# Shaping a minibinder for a LytR/AlgR response regulator

The target is a LytR/AlgR family response regulator transcription factor from Paenibacillus.

Target sequence: MLKIYLLDCDEDHMRRMKDIFGHMPETQVVGCSSNPKIALNEVEALKPDAVFLDIELEGISGLDMSDIIRAKCAAEIVFVTASRHYALHAFEKQAVDYILKPLTADRLLRTIGLLDKRSSLPESRLL

Starting minibinder sequence: SSIDEIIVSLLAALEKQYKMGASDEEMKKVLKKFFESNGLDVKDKDIKEIIKEFKEAIRAIESGSSSSSSSSKSEEANEKLFSFIEEVLEKAAN

This is the structural model for those sequences.
């Protein structure tokens, strides 16, 4: 069971993501927010396996936000964004995936497969 | 768009190969396979230029890694790379 946290300022896309994840029994959305400051506190408390976040957040870039999240917890980072401009920056920051909006079930299945592979390698996690 | 998704997927594959220490020839083989699997006929000279532009973009990002955000130089290099690949894909589709 992968614990997922969602951070996105787009209310309609947040609803879309929750619906898609709700049809995937291998995942559980443990929290969500449109506010980066609230999200940091909740991620630290909930300790999700992955954070799915937009790059275009209010008050902070999702790229910078991912650095702050990684400083506080071991969650994997997946970007879900309308912007094509930051794909290489995301991969340089060791994001698991970079998803162009709108999120679809088929696209998410590929990302979940990547997250499962990382969770099934306990030797890399013990370091 | 579907073109943007192809570009993002291509860049993910190149970045993976680059981190593994792949040579230019190895990256060229990956791109050839990628384009073939997408039904695109891309000329070798364009593949070589994509690899050159990719290396410029990733080096700009790496040199700016001391900050927590992208620099304007790395953003310019990334957009130049995206625009070139987009142009190549549009030619190959026609």
């Amino acid at each position: 069971m992968l614990k997922i946290y969602l951070l996105d300022c787009d209310e309609d896309h947040m609803r879309r993501m929750k619906d898609i994840f709700g049809h995937m029994p291998e995942t559980q959305v443990v929290g969500c927010s449109s506010n980066p400051k609230i999200a940091l506190n909740e991620v630290e408390a909930l300790k999700p396996d992955a954070v799915f976040l937009d790059i275009e957040l209010e008050g902070i870039s999702g790229l910078d936000m991912s650095d702050i999240i990684r400083a506080k917890c071991a969650a994997e980072i997946v970007f879900v964004t309308a912007s094509r401009h930051y794909a290489l920056h995301a991969f340089e920051k060791q994001a698991v995936d970079y998803i162009l909006k709108p999120l679809t079930a088929d696209r998410l299945l590929r990302t979940i497969g990547l997250l499962d592979k990382r969770s099934s390698l306990p030797e890399s996690r013990l370091l | 768009s579907s073109i943007d998704e192809i570009i993002v997927s291509l860049l993910a594959a190149l970045e993976k190969q680059y981190k593994m220490g792949a040579s230019d020839e190895e990256m060229k083989k990956v791109l050839k396979k990628f384009f073939e699997s997408n039904g695109l006929d891309v000329k070798d000279k364009d593949i070589k230029e994509i690899i050159k532009e990719f290396k410029e973009a990733i080096r700009a990002i790496e040199s700016g890694s001391s900050s927590s955000s992208s620099s304007s130089k790395s953003e310019e290099a990334n957009e130049k790379l995206f625009s070139f690949i987009e142009e190549v894909l549009e030619k190959a589709a026609n």

All structures and effects here are computed rather than measured, with each outcome drawn from a comparison of predicted interfaces.

## The binder's polar contacts, its loop and helix 4

What does E15Q do in binder helix 1, where Glu15 rests against the target's Phe91? Predicted binding is about the same, so the starting design remains the running best. Gln15 keeps that contact and adds a hydrogen bond to target Glu92, but binder Lys19 loses its bond to the Phe91 backbone. The gain and loss may cancel.

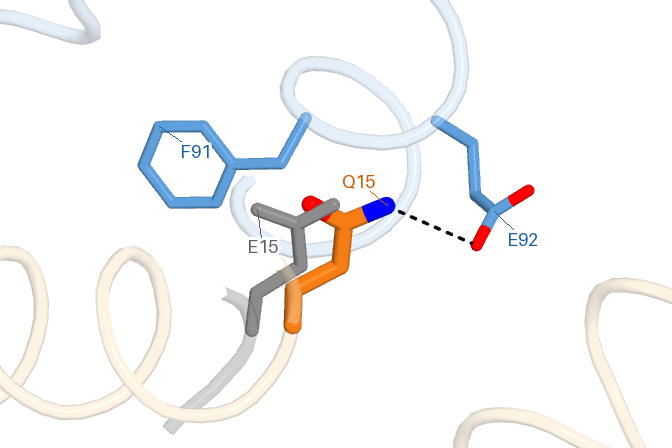
E15Q beside target Phe91 and Glu92, with the old side chain in gray, the new one in orange and target residues in blue. In every panel, a dashed line is a polar contact in that particular model; only those that persist from model to model count as bonds in the text.

How does S68K fare in the binder's loop, where Ser68 only grazes target Leu63, Asp64, Asp67 and Lys93? The predicted effect is neutral. Lys68 finds no lasting partner despite the two aspartates, perhaps because this serine-rich loop is too mobile to hold a salt bridge.

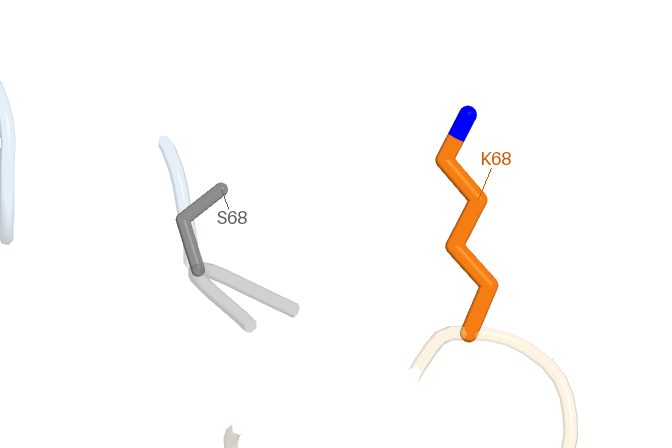
S68K, with the old binder laid onto the new pose and no target residue near enough to draw.

What about E79Q in helix 4, where Glu79 forms a salt bridge with target Arg84 and both touches and hydrogen-bonds to His85? This variant is expected to bind about as well as the running best. Gln79 still lies against His85 but makes neither polar bond, suggesting that those bonds contribute little.

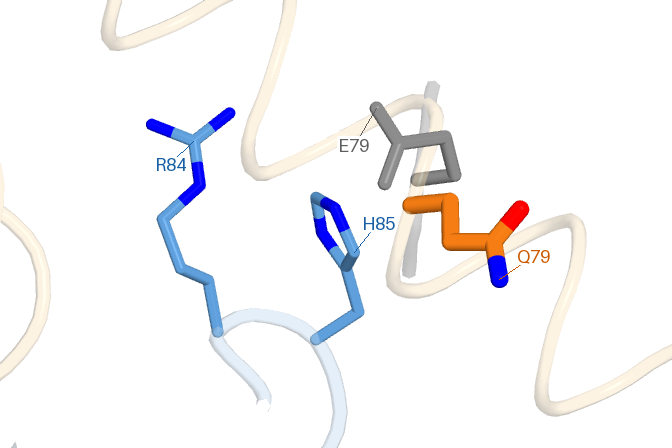
E79Q with target Arg84 and His85.

Does it matter if S68G removes the side chain of the binder's loosely engaged Ser68? Predicted binding is essentially unchanged. Gly68 still brushes target Asp64, Asp67 and Lys93, so the serine hydroxyl appears dispensable.

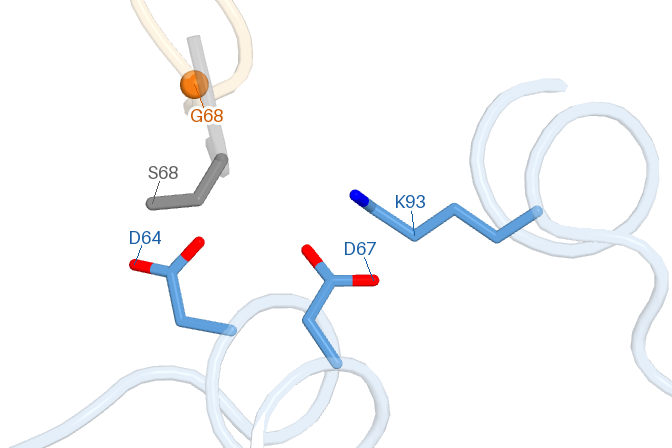
S68G with target Asp64, Asp67 and Lys93.

What happens with A77L, at a helix 4 alanine that has no steady contact with the target? Predicted binding is stronger, and this variant becomes the running best. Leu77 has no steady contact either. Elsewhere, binder Val8 gains target Arg84, while binder Ser70 and Ser74 let go of target His89 and binder Glu75 leaves target Tyr86. These shifts do not clearly explain the gain, though leucine might alter how the binder's helices settle together.

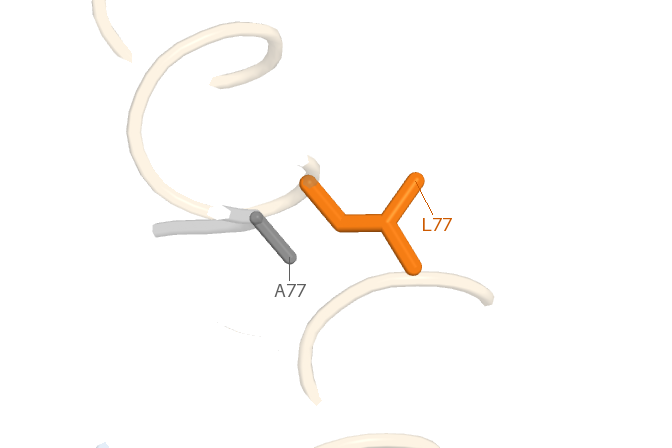
A77L, with no target residue near enough to draw.

## Binder helices 1 and 3

What comes of reversing a charge with E5K, where binder Glu5 leans on target Leu100? The predicted effect is neutral, and the mutation is not kept. Lys5 only skims Leu100, so neither that contact nor the sign of the charge seems important here.

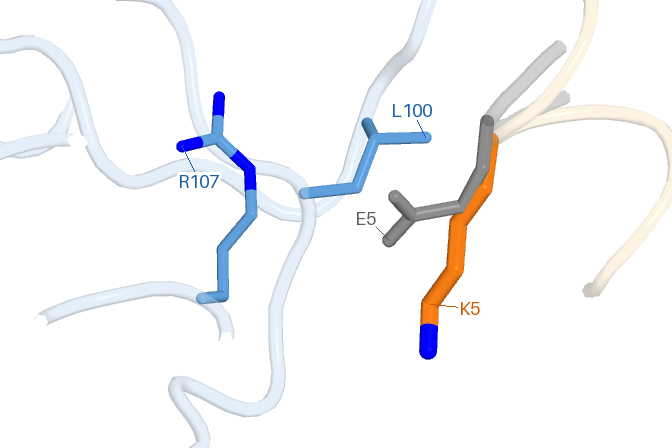
E5K with target Leu100 and Arg107.

How does D4I fare, given that binder Asp4 lies against target Arg84 and forms a salt bridge with it? Predicted binding is weaker. Ile4 touches target Leu100 instead, and binder Val8 loses target Arg84, Ala87 and Leu100. Isoleucine cannot offer arginine a polar partner, and the contacts gained elsewhere apparently do not compensate.

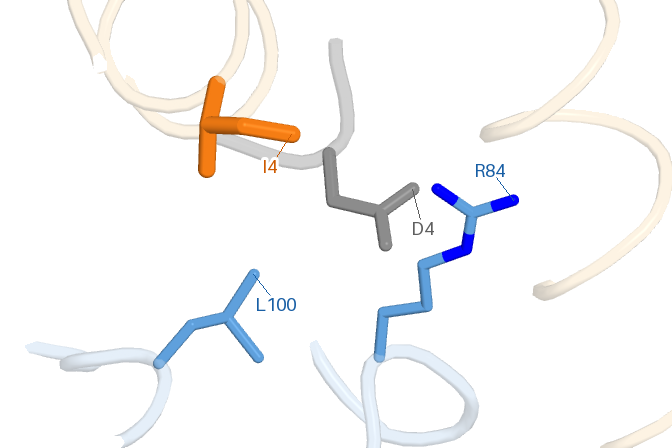
D4I with target Arg84 and Leu100.

What does I61M do in helix 3, where Ile61 sits against target Leu88, His89 and Glu92? The variant is expected to be a weaker binder. Met61 keeps Leu88 and His89 but loses Glu92. Both side chains are hydrophobic, so the stiffer, branched shape of isoleucine probably fits this surface better.

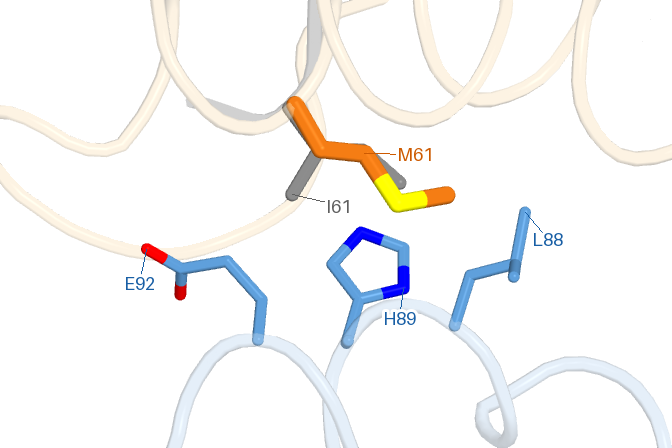
I61M with target Leu88, His89 and Glu92.

What if V8W enlarges binder Val8, which nestles among target Arg84, Ala87, Tyr98 and Leu100? The predicted effect is strongly negative. Trp8 reaches target Ala90, Phe91, Val96, Asp97 and Tyr98, with hydrogen bonds to Asp97 and the Val96 backbone. However, binder Asp4 trades target Arg84 for Leu100 and Arg107, and binder Asn78 loses its bond to the target's His85 backbone. The bulky ring probably wins its contacts by displacing the binder.

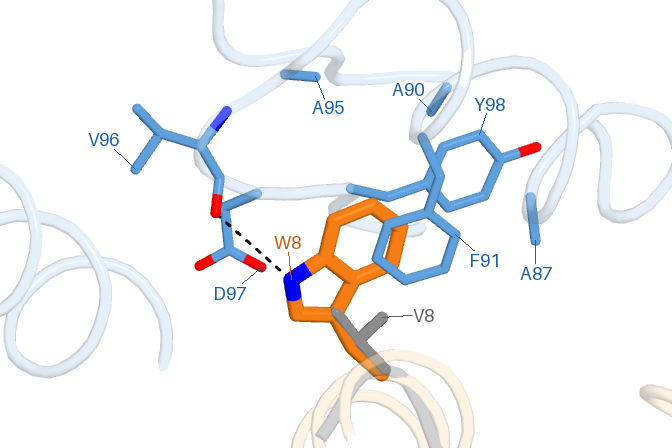
V8W, with the old binder laid onto the new pose, beside target Ala87, Ala90, Phe91, Ala95, Val96, Asp97 and Tyr98.

And K19L, where binder Lys19 hydrogen-bonds to the backbone of target Phe91 and Glu92? Predicted binding is much weaker. Leu19 makes no lasting contact, and binder Asp4 and Val8 lose some of their packing. Backbone carbonyls near the end of a helix welcome a positively charged donor, so lysine likely caps the target's helix in a way leucine cannot.

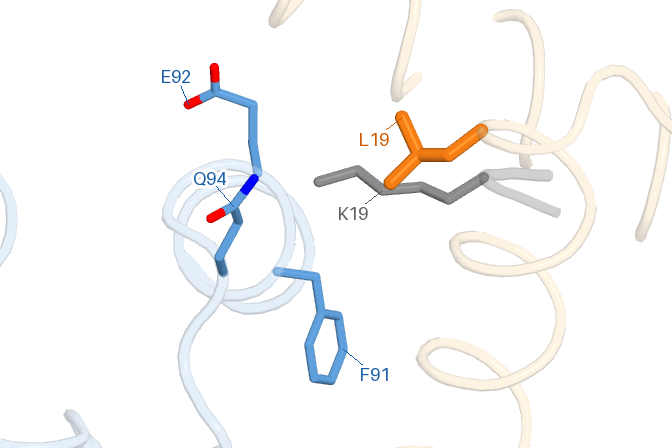
K19L with target Phe91, Glu92 and Gln94.

## Around the target's Arg84, His85 and Leu88

What follows from E86K in helix 4, where Glu86 forms a salt bridge with target Arg84? This variant is expected to be a far weaker binder. The prediction cannot place it reliably on the target, so its contacts are unknown. Repulsion between the new lysine and Arg84 is a plausible cause.

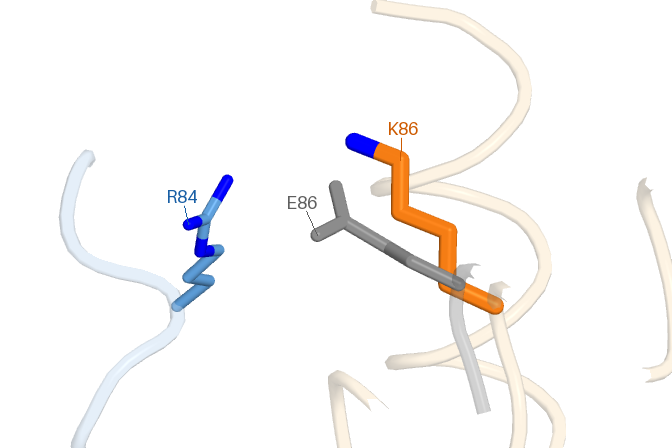
E86K with target Arg84.

Does length matter in D4E, which extends the binder's Asp4, another salt-bridge partner of target Arg84? The predicted effect is negative. Glu4 keeps the salt bridge but now rests against target Leu100, and binder Val8 loses target Arg84 and Ala87, as it does with D4I. The right charge seems insufficient when the side chain disturbs the packing next to it.

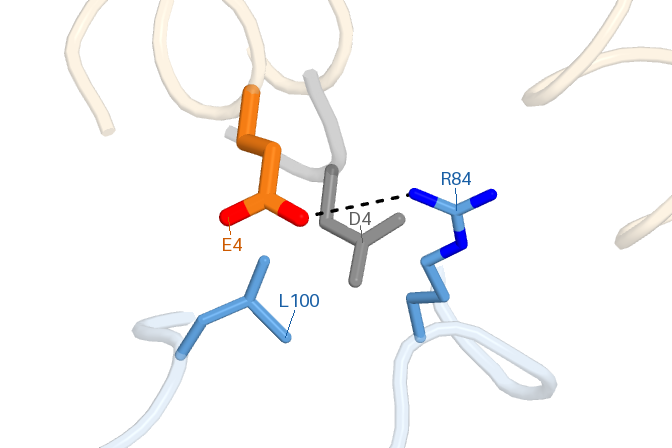
D4E with target Arg84 and Leu100.

How does F82L fare in helix 4, where the ring of Phe82 lies against target Arg84? Predicted binding is stronger, making A77L+F82L the running best. Leu82 touches target His85 instead. Binder Ile7 now meets Arg84, and binder Ile58 and Glu62 reach target Leu88 and Glu92 respectively, although binder Leu11 loses Leu88. The smaller side chain may let the neighboring helices settle closer to the target.

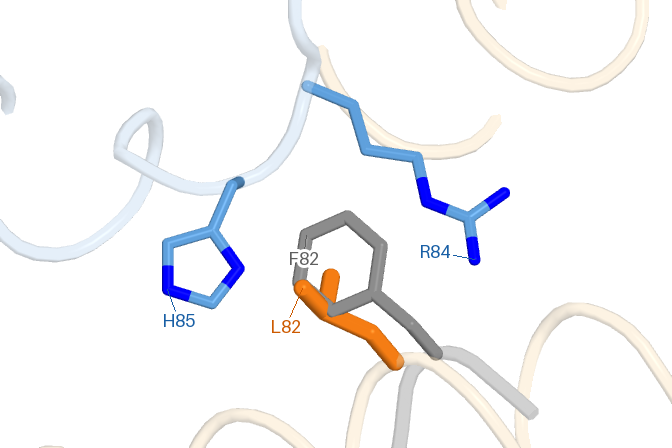
F82L with target Arg84 and His85.

What about L81E, where binder Leu81 makes only glancing contact with target Leu88? The predicted effect is large and negative. Glu81 has no steady partner on the target. Binder Glu15 and Leu77 move onto Leu88, while binder Ile58 and Glu62 lose target Glu92 and binder Glu75 loses its hydrogen bond to target His85. Leu81 may support the binder's hydrophobic core, where a charge would disturb the helices.

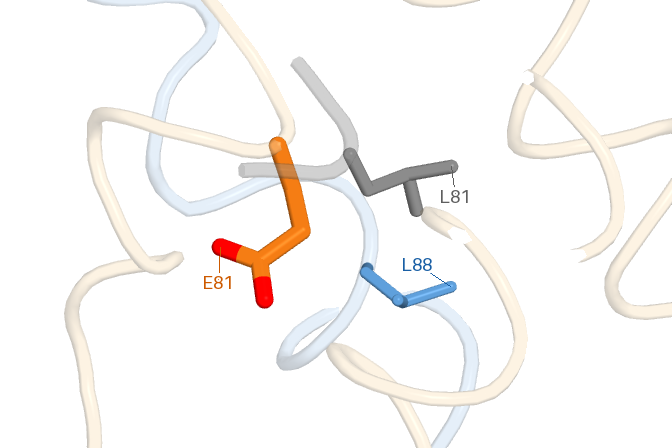
L81E with target Leu88.

What happens when D4N removes the charge that binder Asp4 uses in its salt bridge with target Arg84? Predicted binding holds steady, and the running best keeps aspartate. Asn4 hydrogen-bonds to Arg84. Together with D4I and D4E, this suggests that a short, polar side chain matters more here than a negative charge.

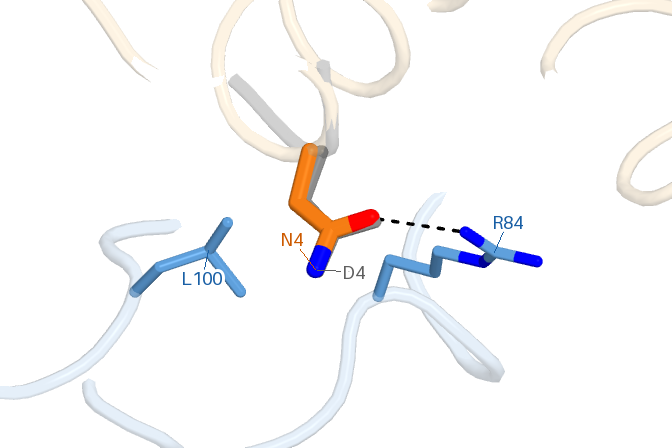
D4N with target Arg84 and Leu100.

## Binder helix 3 and the adjoining loop

What does I58Y do in helix 3, where Ile58 touches target Leu88 and Glu92? The variant is expected to be a stronger binder, and I58Y+A77L+F82L becomes the running best. Tyr58 lies against Glu92, and binder Leu11 regains Leu88, though some other contacts fade, including that of binder Glu62 with Glu92. The ring may give Glu92 a broad surface to rest on while leaving Leu88 to helix 1.

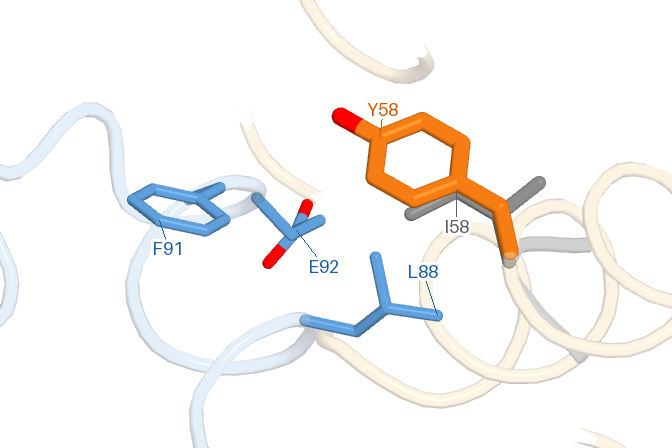
I58Y with target Leu88, Phe91 and Glu92.

How does S68G fare in this setting, where binder Ser68 has no lasting contact with the target? The predicted effect is again neutral, so serine stays. Gly68 is equally unengaged, and a new hydrogen bond from binder Ser65 to target Glu92 brings no evident benefit, perhaps because the loop is flexible.

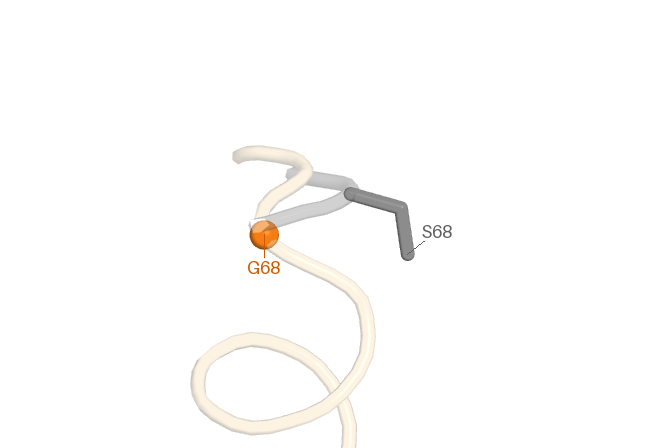
S68G, with no target residue near enough to draw.

## The whole interface

The best design overall is I58Y+A77L+F82L. Its predicted binding is much stronger than that of the starting design, and its interface is modelled with confidence.

Final minibinder sequence: SSIDEIIVSLLAALEKQYKMGASDEEMKKVLKKFFESNGLDVKDKDIKEIIKEFKEAYRAIESGSSSSSSSSKSEELNEKLLSFIEEVLEKAAN

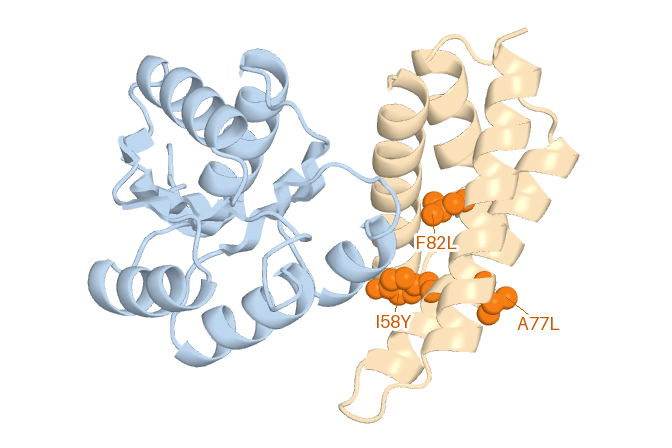
The final complex, with the target in pale blue, the binder in pale orange and the side chains of I58Y+A77L+F82L as orange spheres.

The predictions favor a binder that surrounds the target's stretch from Arg84 to Glu92. Target Arg84 is best served by glutamate at binder position 86 and a short polar residue, aspartate or asparagine, at position 4. A compact valine at position 8 fits among target Arg84, Ala87, Tyr98 and Leu100. Binder Leu11, Phe54 and the branched Ile61 cover target Leu88, while binder Glu75 and Asn78 hydrogen-bond to target His85. Leucine at position 82 is favored against His85, and tyrosine at position 58 against Glu92.

The predictions also favor leucine at binder positions 77 and 81 and lysine at 19, even though none is a prominent contact in the final model. Positions 5, 15, 68 and 79 tolerate the mutations tried. The changes to avoid, by these predictions, are a bulky ring at 8, a longer or hydrophobic residue at 4, methionine at 61, loss of the hydrogen-bond donor at 19, a negative charge at 81 and a positive charge at 86.